The target was a RidA family protein.

Target sequence: MRFARLWILGSFVAGTLALAQNGAAARPDVQFKNSSDISSPAGYSHAVVVNSGKIVFLSGQVGLDKHGEMVGKDDFHAQVAQVFANLRSALSAAGATPSDLVKLNYYIVGLNHDKLVAIRDVRDQMINKEHPPASTLAGVQTLFREDALIEVEAVAVIP

Starting antibody Fv, with each chain numbered sequentially: VH: EVQLVQSGAEVKKPGSSVKVSCKASGGTFSRGLYSWVRQAPGQGLEWMGGIFPILETINYAQKFQGRVTITADESTSTAYMELSSLRSEDTAVYYCAREDGYRSSGPSWGQGTLVTVSS VL: NFMLTQPHSVSESPGKTVTISCTRSSGRIDDEYVYWYQQRPGSAPTTVIYRHNKRPSGVPDRFSGSIDSSSNSASLTISGLKTEDEADYYCQSRDSSTGSYVFGGGTKLTVL

The two are predicted to dock like this:
């Protein structure tokens, strides 16, 4: 769709003064790269190169709701779902969307295969499948709260 | 318990479009994962696509990419599926299904909407 | 890009146990949640198993789900069969590479 691509390019500066207030600037120059010398990645990129844009650091999120209560006490999947909802809200506060993500870091209490299935289930609803962020996922002994089972921090890039 | 009520049966001509609605009651609408599944006469279930409003994500089955549009309207608690360029092979019952984002209770299913495509 | 293969039909007597298999052609069965749906003739599907082995409220505990990584398959087991269990049964899983969901071909259960 040539008009759709031209519309995107044409709207970043000269399109409308109203779009300046909504962050319709030119997209940052971000490249997602994989090496054929490493096993094929599933749901992440080997590297992300950022040549331009504003860097957004997102604090790690745990499964707390807006009242500070843990969602899904002893329910790992529920905590994962709340963590990603919180990341979505934090992205929105910075004028970003999930497609702007370039890095995810996961910290999991008592990591096992069932927990990986739960993380994948929720993550894959949110990440850009065409250009997935770089990712690190590791098991930890505990998080800053004893009832927290997962924490996820992230980096995004916006215009 | 979430209940899903779909729009009524439709008869369509080839080449036209159909838009099926799925109104949810109970639960928080935006925290539901809404899927569209069709079933041709005498056939099995076929996933068409889905939407997760709270994360603002949409996925389409490759078979329907370019012909299907899935949307959600939080103000009316209604998910929609529109299928364009209809053919006789699109004659089917179209179901919506909803699972909460915590996946705590499994999907609830709508009653189905028969769409008949005939000349 | 994968298929879920189910037997076309199974039959068993009331009170007995039946197992319906669901074999994944590529990728690992245990990497994505498996769901099971029951569909009686003329009715919408209903969920009998979600997330591999969990039952929605109201589904009897004689319905159970399991995963066998060695055969790359999931199973729905129905014990104490009742005539009301006569239905079509579908498994479902997800293709993580595309985000698409895939249904098995369905199994007609006859209770005689």
């Amino acid at each position: 769709m040539r008009f759709a691509r031209l519309w995107i390019l044409g709207s970043f500066v000269a399109g409308t003064l109203a779009l300046a207030q909504n962050g319709a600037a030119a997209r940052p120059d971000v490249q997602f790269k994989n090496s054929s010398d490493i096993s094929s990645p599933a749901g992440y990129s080997h590297a992300v190169v950022v040549n331009s844009g504003k860097i957004v650091f997102l604090s790690g999120q745990v499964g707390l709701d807006k009242h500070g209560e843990m969602v899904g006490k002893d329910d790992f999947h529920a905590q994962v779902a709340q963590v990603f909802a919180n990341l979505r809200s934090a992205l929105s506060a910075a004028g970003a969307t999930p497609s702007d993500l370039v890095k995810l870091n996961y910290y999991i209490v008592g990591l096992n295969h069932d927990k990986l299935v739960a993380i994948r289930d929720v993550r894959d609803q949110m990440i850009n499948k065409e250009h997935p962020p770089a990712s690190t996922l590791a098991g930890v002994q505990t998080l800053f709260r004893e009832d927290a089972l997962i924490e996820v921090e992230a980096v995004a890039v916006i215009p | 318990e979430v209940q899903l009520v779909q729009s009524g049966a439709e008869v369509k001509k080839p080449g036209s479009s159909v838009k099926v609605s799925c109104k949810a009651s109970g639960g928080t609408f935006s925290r539901g994962l809404y899927s569209w599944v069709r079933q041709a006469p005498g056939q099995g279930l076929e996933w068409m696509g889905g939407i997760f409003p709270i994360l603002e994500t949409i996925n389409y089955a490759q078979k329907f990419q370019g012909r299907v549009t899935i949307t959600a309207d939080e103000s009316t608690s209604t998910a929609y599926m529109e299928l364009s360029s209809l053919r006789s092979e699109d004659t089917a019952v179209y179901y919506c299904a909803r699972e909460d984002g915590y996946r705590s209770s499994g999907p609830s299913w709508g009653q189905g909407t028969l769409v008949t495509v005939s000349s | 890009n994968f298929m879920l293969t189910q037997p076309h039909s199974v039959s068993e007597s009331p009170g007995k146990t039946v197992t319906i298999s669901c074999t994944r052609s590529s990728g690992r069965i245990d990497d994505e949640y498996v769901y099971w749906y029951q569909q009686r003739p003329g009715s919408a599907p209903t969920t009998v198993i979600y997330r591999h082995n969990k039952r929605p409220s109201g589904v009897p505990d004689r319905f159970s789900g399991s995963i066998d990584s060695s055969s790359n398959s999931a199973s729905l087991t129905i014990s104490g069969l009742k005539t009301e269990d006569e239905a079509d049964y579908y498994c479902q899983s997800r293709d993580s590479s595309t985000g698409s969901y895939v249904f098995g071909g369905g199994t007609k259960l006859t209770v005689l």

All structures and effects on binding described here were computed rather than measured, and however plausible, they remain predictions.

The first mutant combined light-chain R28→G and R51→K. R28 had no lasting contact with the target, whereas R51 rested against target H77. The pair came out behind in the prediction, and the starting design remained the incumbent. The mutant could not be placed on the target with confidence, so no contacts explained the result, and neither edit could be blamed alone.

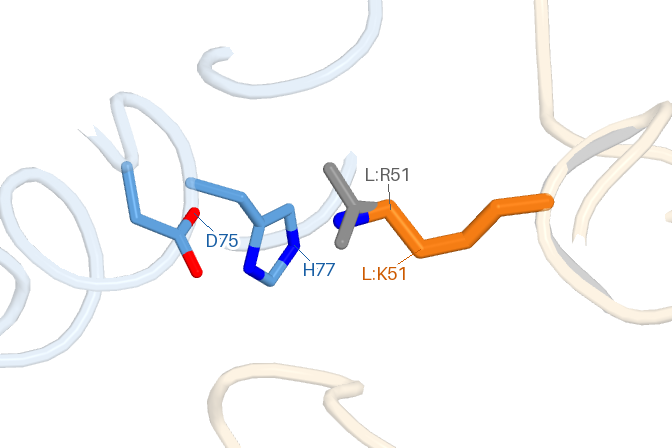
Light-chain R51→K, overlaid on the earlier pose near target D75 and H77, with the old side chain in gray, the new one in orange and target residues in blue. The close-ups each come from a single predicted structure, whose polar contacts are dashed; the discussion ignores those that don't recur across predictions.

Light-chain D31→T replaced a CDR-L1 aspartate that hydrogen-bonded to target H113 and met target R120 through both packing and a backbone hydrogen bond. The edit was expected to hurt and was not kept. No reliable binding geometry emerged, but a carboxylate probably suited these histidine and arginine neighbours better than a neutral, branched threonine did.

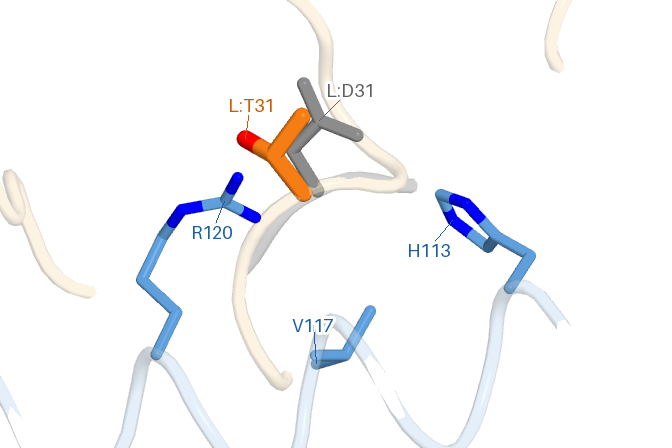
Light-chain D31→T beside target H113, V117 and R120.

In CDR-H2, heavy-chain L55→F exchanged a leucine that lay against target Q125 and M126. The modelled interaction became far stronger, and this mutant became the incumbent. The phenylalanine kept those contacts and also reached target F84 and R88, although heavy-chain T57 stopped packing against Q125. The larger ring appeared to cover a partly hydrophobic patch of helical surface that leucine could not span.

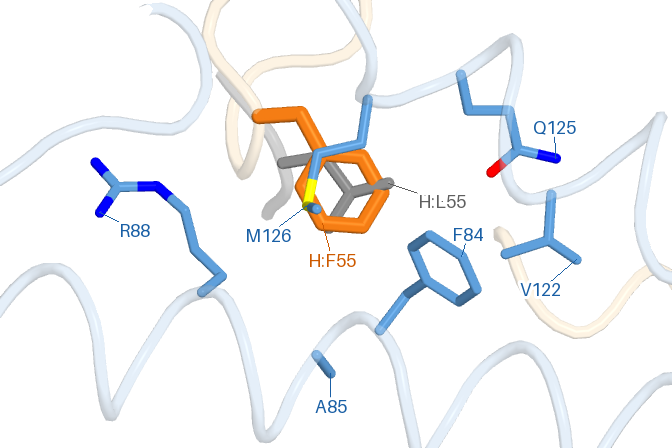
Heavy-chain L55→F among target F84, A85, R88, V122, Q125 and M126.

Light-chain R94→Y altered a CDR-L3 arginine that packed against target D124 and formed a salt bridge with it, while lying near the like charge of target K129. Predicted binding was essentially unchanged, and the incumbent stood. Tyrosine preserved the packing without the salt bridge. The lost attraction may have been offset by relief from the repulsion with K129.

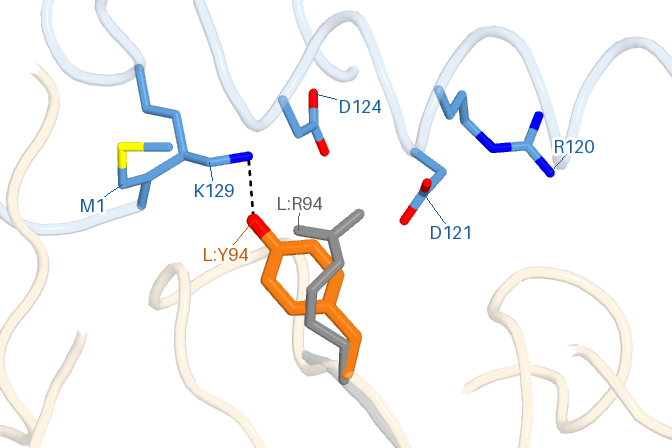
Light-chain R94→Y with target R120, D121, D124 and K129.

The next mutant carried light-chain Y33→L, at a CDR-L1 position that contacted target H77, V117 and D121. It was predicted to bind more weakly and was set aside. Leucine touched the same residues, but the surrounding contacts rearranged. Among other changes, heavy-chain Y102 lost its backbone hydrogen bond to H77, heavy-chain R103 lost its packing against D121, and light-chain R94 switched its salt bridge from target D124 to D121. A flat aromatic ring may have fitted this surface better, though the mixed gains and losses identified no single cause.

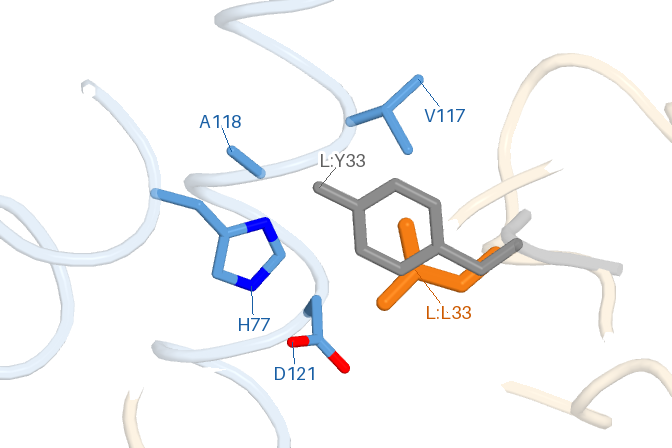
Light-chain Y33→L against target H77, V117, A118 and D121.

Heavy-chain F55→L was then paired with light-chain Y33→F. The former residue had covered target F84, R88, Q125 and M126, and the latter target H77, V117 and D121. This mutant fell far behind in the prediction, and both edits were discarded. Its placement was too uncertain to yield contacts. Undoing the earlier gain at heavy-chain 55 probably accounted for much of the decline, but the starting design had adopted a defined pose with that leucine, so losing the tyrosine hydroxyl may also have mattered.

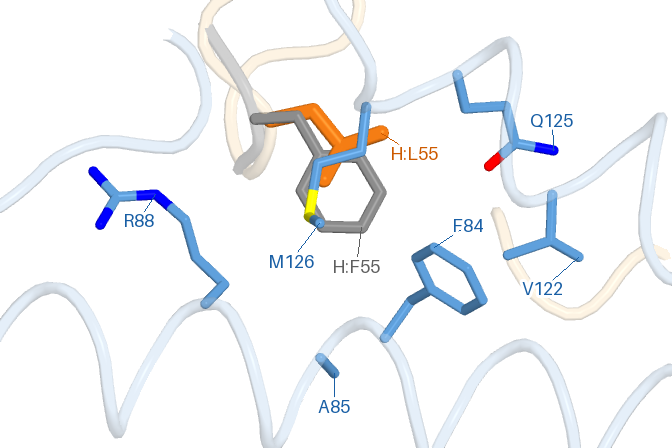
Heavy-chain F55→L, overlaid on the earlier pose, with target F84, A85, R88, V122, Q125 and M126.

Light-chain R94→N put a short amide in place of the arginine that paired with target D124 near K129. The modelled interaction grew neither stronger nor weaker, so arginine was retained. Asparagine only grazed target D121. Together with the tyrosine mutant, this suggested that neither charge nor bulk at this position made much net contribution.

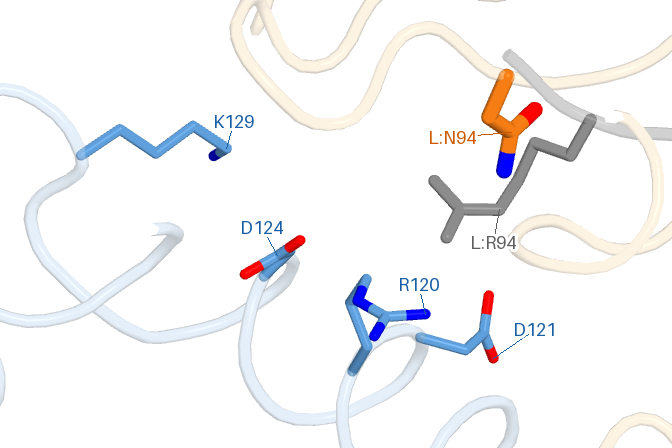
Light-chain R94→N near target R120, D121, D124 and K129.

Another mutant joined heavy-chain R103→K with light-chain D30→N. R103, in CDR-H3, lay against target H77 and D121 and formed a salt bridge with the latter, while D30 touched target H113 and made a backbone hydrogen bond with it. The prediction put the mutant level with the incumbent, which stayed in place. Both new residues reproduced the old contacts, and heavy-chain F55 additionally reached target V122. Lysine presumably supplied the same positive charge, and the backbone bond had no evident need for an acidic side chain.

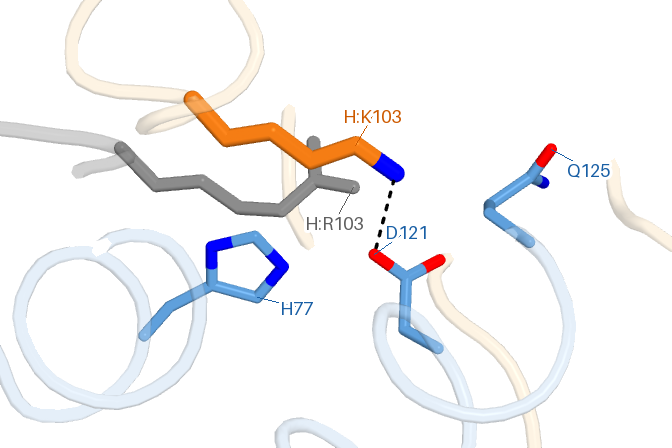
Heavy-chain R103→K with target H77, D121 and Q125.

Heavy-chain T57→V changed a CDR-H2 threonine that hydrogen-bonded to the backbone of target Q125 and leaned on M126. The modelled interaction weakened, and the edit was dropped. Valine made only marginal contact with either residue. Because it resembles threonine in shape but has a methyl in place of the hydroxyl, the missing hydrogen bond was the likeliest cause.

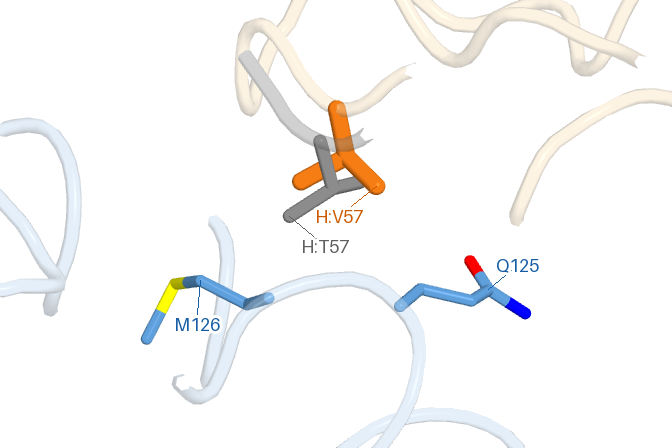
Heavy-chain T57→V beside target Q125 and M126.

Light-chain E32→I and H52→F were introduced together. E32, in CDR-L1, only brushed target V117 and R120, and H52, in CDR-L2, had no consistent partner. The mutant came out ahead in the prediction, and both edits passed into the incumbent. Isoleucine packed against target R120 and D121, and phenylalanine against V117. Light-chain R94 gained a salt bridge to D121 and a hydrogen bond to its backbone, while the losses included a salt bridge between light-chain R51 and target D75. Better nonpolar coverage of the helix and removal of a negative charge near its aspartates were both plausible reasons, but the contributions of the edits could not be separated.

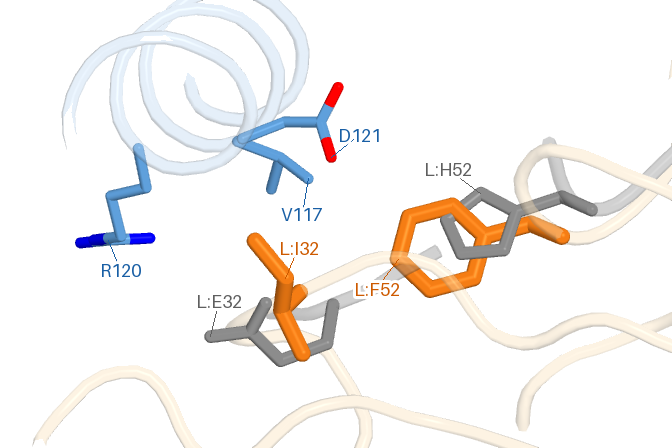
Light-chain E32→I and H52→F with target V117, R120 and D121.

Light-chain S96→R replaced a CDR-L3 serine that hydrogen-bonded to target D124. The edit was expected neither to help nor to hurt and was not carried forward. Arginine formed a salt bridge with D124 and packed against target R120, but it also brought its positive charge close to those of target R120 and R123. Attraction and repulsion may have roughly cancelled.

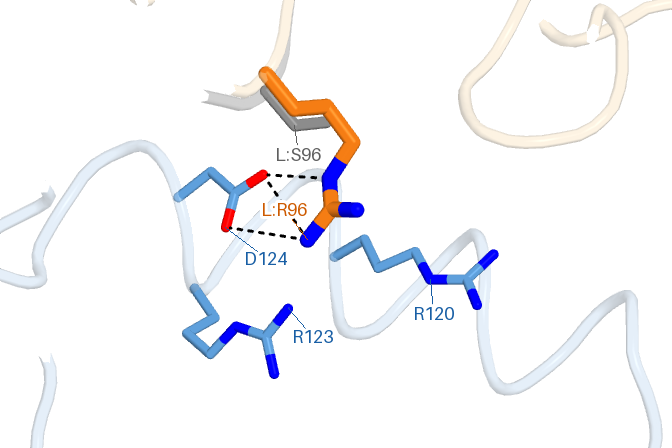
Light-chain S96→R among target R120, R123 and D124.

Light-chain D30→E lengthened the acidic residue that met target H113 through packing and a backbone hydrogen bond. Predicted affinity scarcely moved, and the incumbent was retained. Glutamate engaged H113 in the same way, with some contacts gained and others lost elsewhere. As with asparagine, the tolerance was consistent with an interaction that depended little on the identity of the side chain.

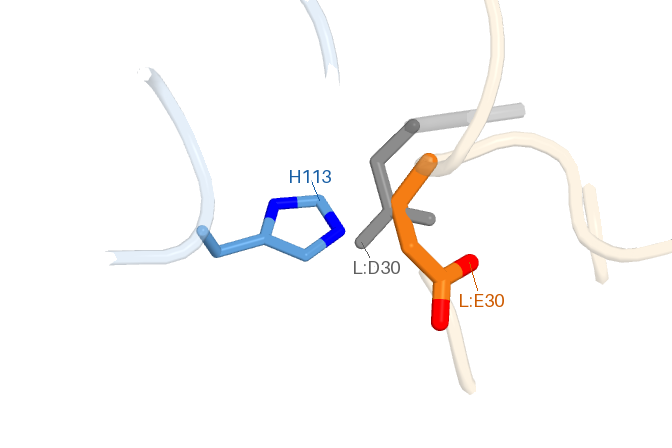
Light-chain D30→E next to target H113.

In CDR-H3, heavy-chain G101→Y added a side chain where glycine made only glancing contact with target H77 and A81. This mutant was predicted to bind far more tightly and took over as the incumbent. Tyrosine packed against target H77, D121, V122 and Q125, made a backbone hydrogen bond with H77 and hydrogen-bonded to D121. The pose shifted as well: heavy-chain Y102 gave up its bond to H77 and its contact with target A78 while settling against Q82, heavy-chain R103 left H77, and light-chain Y33 reached target A118. The ring probably filled space between helices that glycine had left empty.

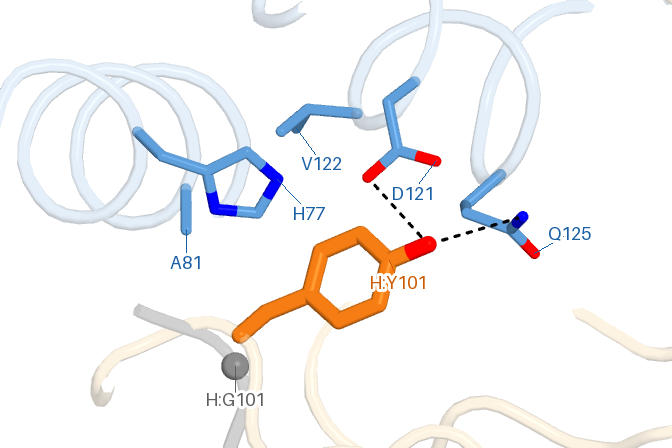
Heavy-chain G101→Y among target H77, A81, D121, V122 and Q125.

Heavy-chain Y101→F removed the hydroxyl from that tyrosine, which bonded to target D121 while its ring lay against H77, D121, V122 and Q125. The prediction showed no appreciable difference, and tyrosine stayed. Phenylalanine retained the packing and the backbone bond with H77, losing only the hydrogen bond to D121. The advantage over glycine therefore seemed to come mainly from the ring.

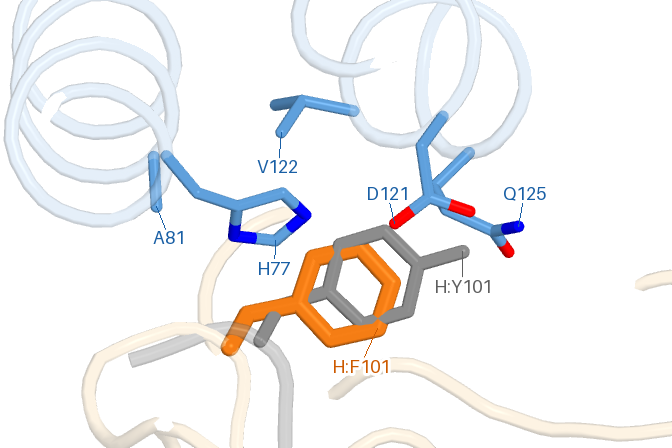
Heavy-chain Y101→F among target H77, A81, D121, V122 and Q125.

The best design overall carried heavy-chain L55→F and G101→Y together with light-chain E32→I and H52→F. It came out far ahead of the starting design in the prediction, and its interface was modelled with confidence.

Final sequence: VH: EVQLVQSGAEVKKPGSSVKVSCKASGGTFSRGLYSWVRQAPGQGLEWMGGIFPIFETINYAQKFQGRVTITADESTSTAYMELSSLRSEDTAVYYCAREDYYRSSGPSWGQGTLVTVSS VL: NFMLTQPHSVSESPGKTVTISCTRSSGRIDDIYVYWYQQRPGSAPTTVIYRFNKRPSGVPDRFSGSIDSSSNSASLTISGLKTEDEADYYCQSRDSSTGSYVFGGGTKLTVL

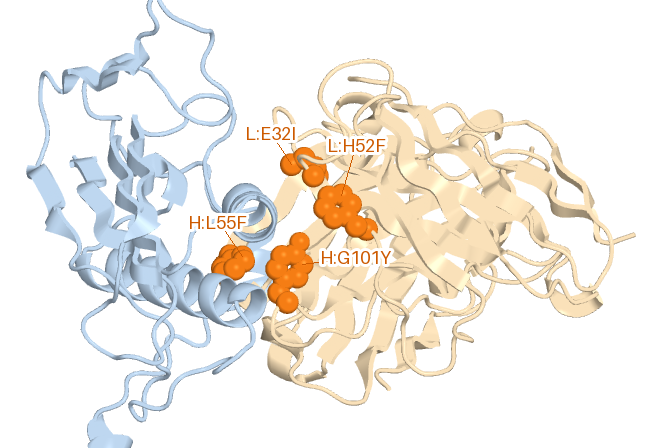
The whole final complex, with the target in pale blue, the binder in pale orange and the side chains that differ from the start as orange spheres.

Taken together, the predictions favored aromatic side chains seated against the target's helices. The largest gains came from phenylalanine at heavy-chain 55, which in the final model covered target F84, A85, V122, Q125 and M126, and from a ring at heavy-chain 101, where tyrosine and phenylalanine served about equally. Along the target helix bearing V117, R120 and D121, they favored tyrosine at light-chain 33 and, as a pair, the nonpolar light-chain I32 and F52. The polar residues worth preserving were heavy-chain T57, with its hydroxyl directed at the target backbone, and light-chain D31, which ended in a salt bridge with target R120.

Light-chain 30 and 94 tolerated the replacements tried, as heavy-chain 103 did lysine, and an added salt bridge from light-chain 96 brought no predicted benefit beside the target's arginines. The changes to avoid, according to the predictions, were leucine in place of the rings at heavy-chain 55 or light-chain 33, glycine at heavy-chain 101, loss of the heavy-chain T57 hydroxyl or the light-chain D31 carboxylate, and the combination of light-chain R28→G with R51→K.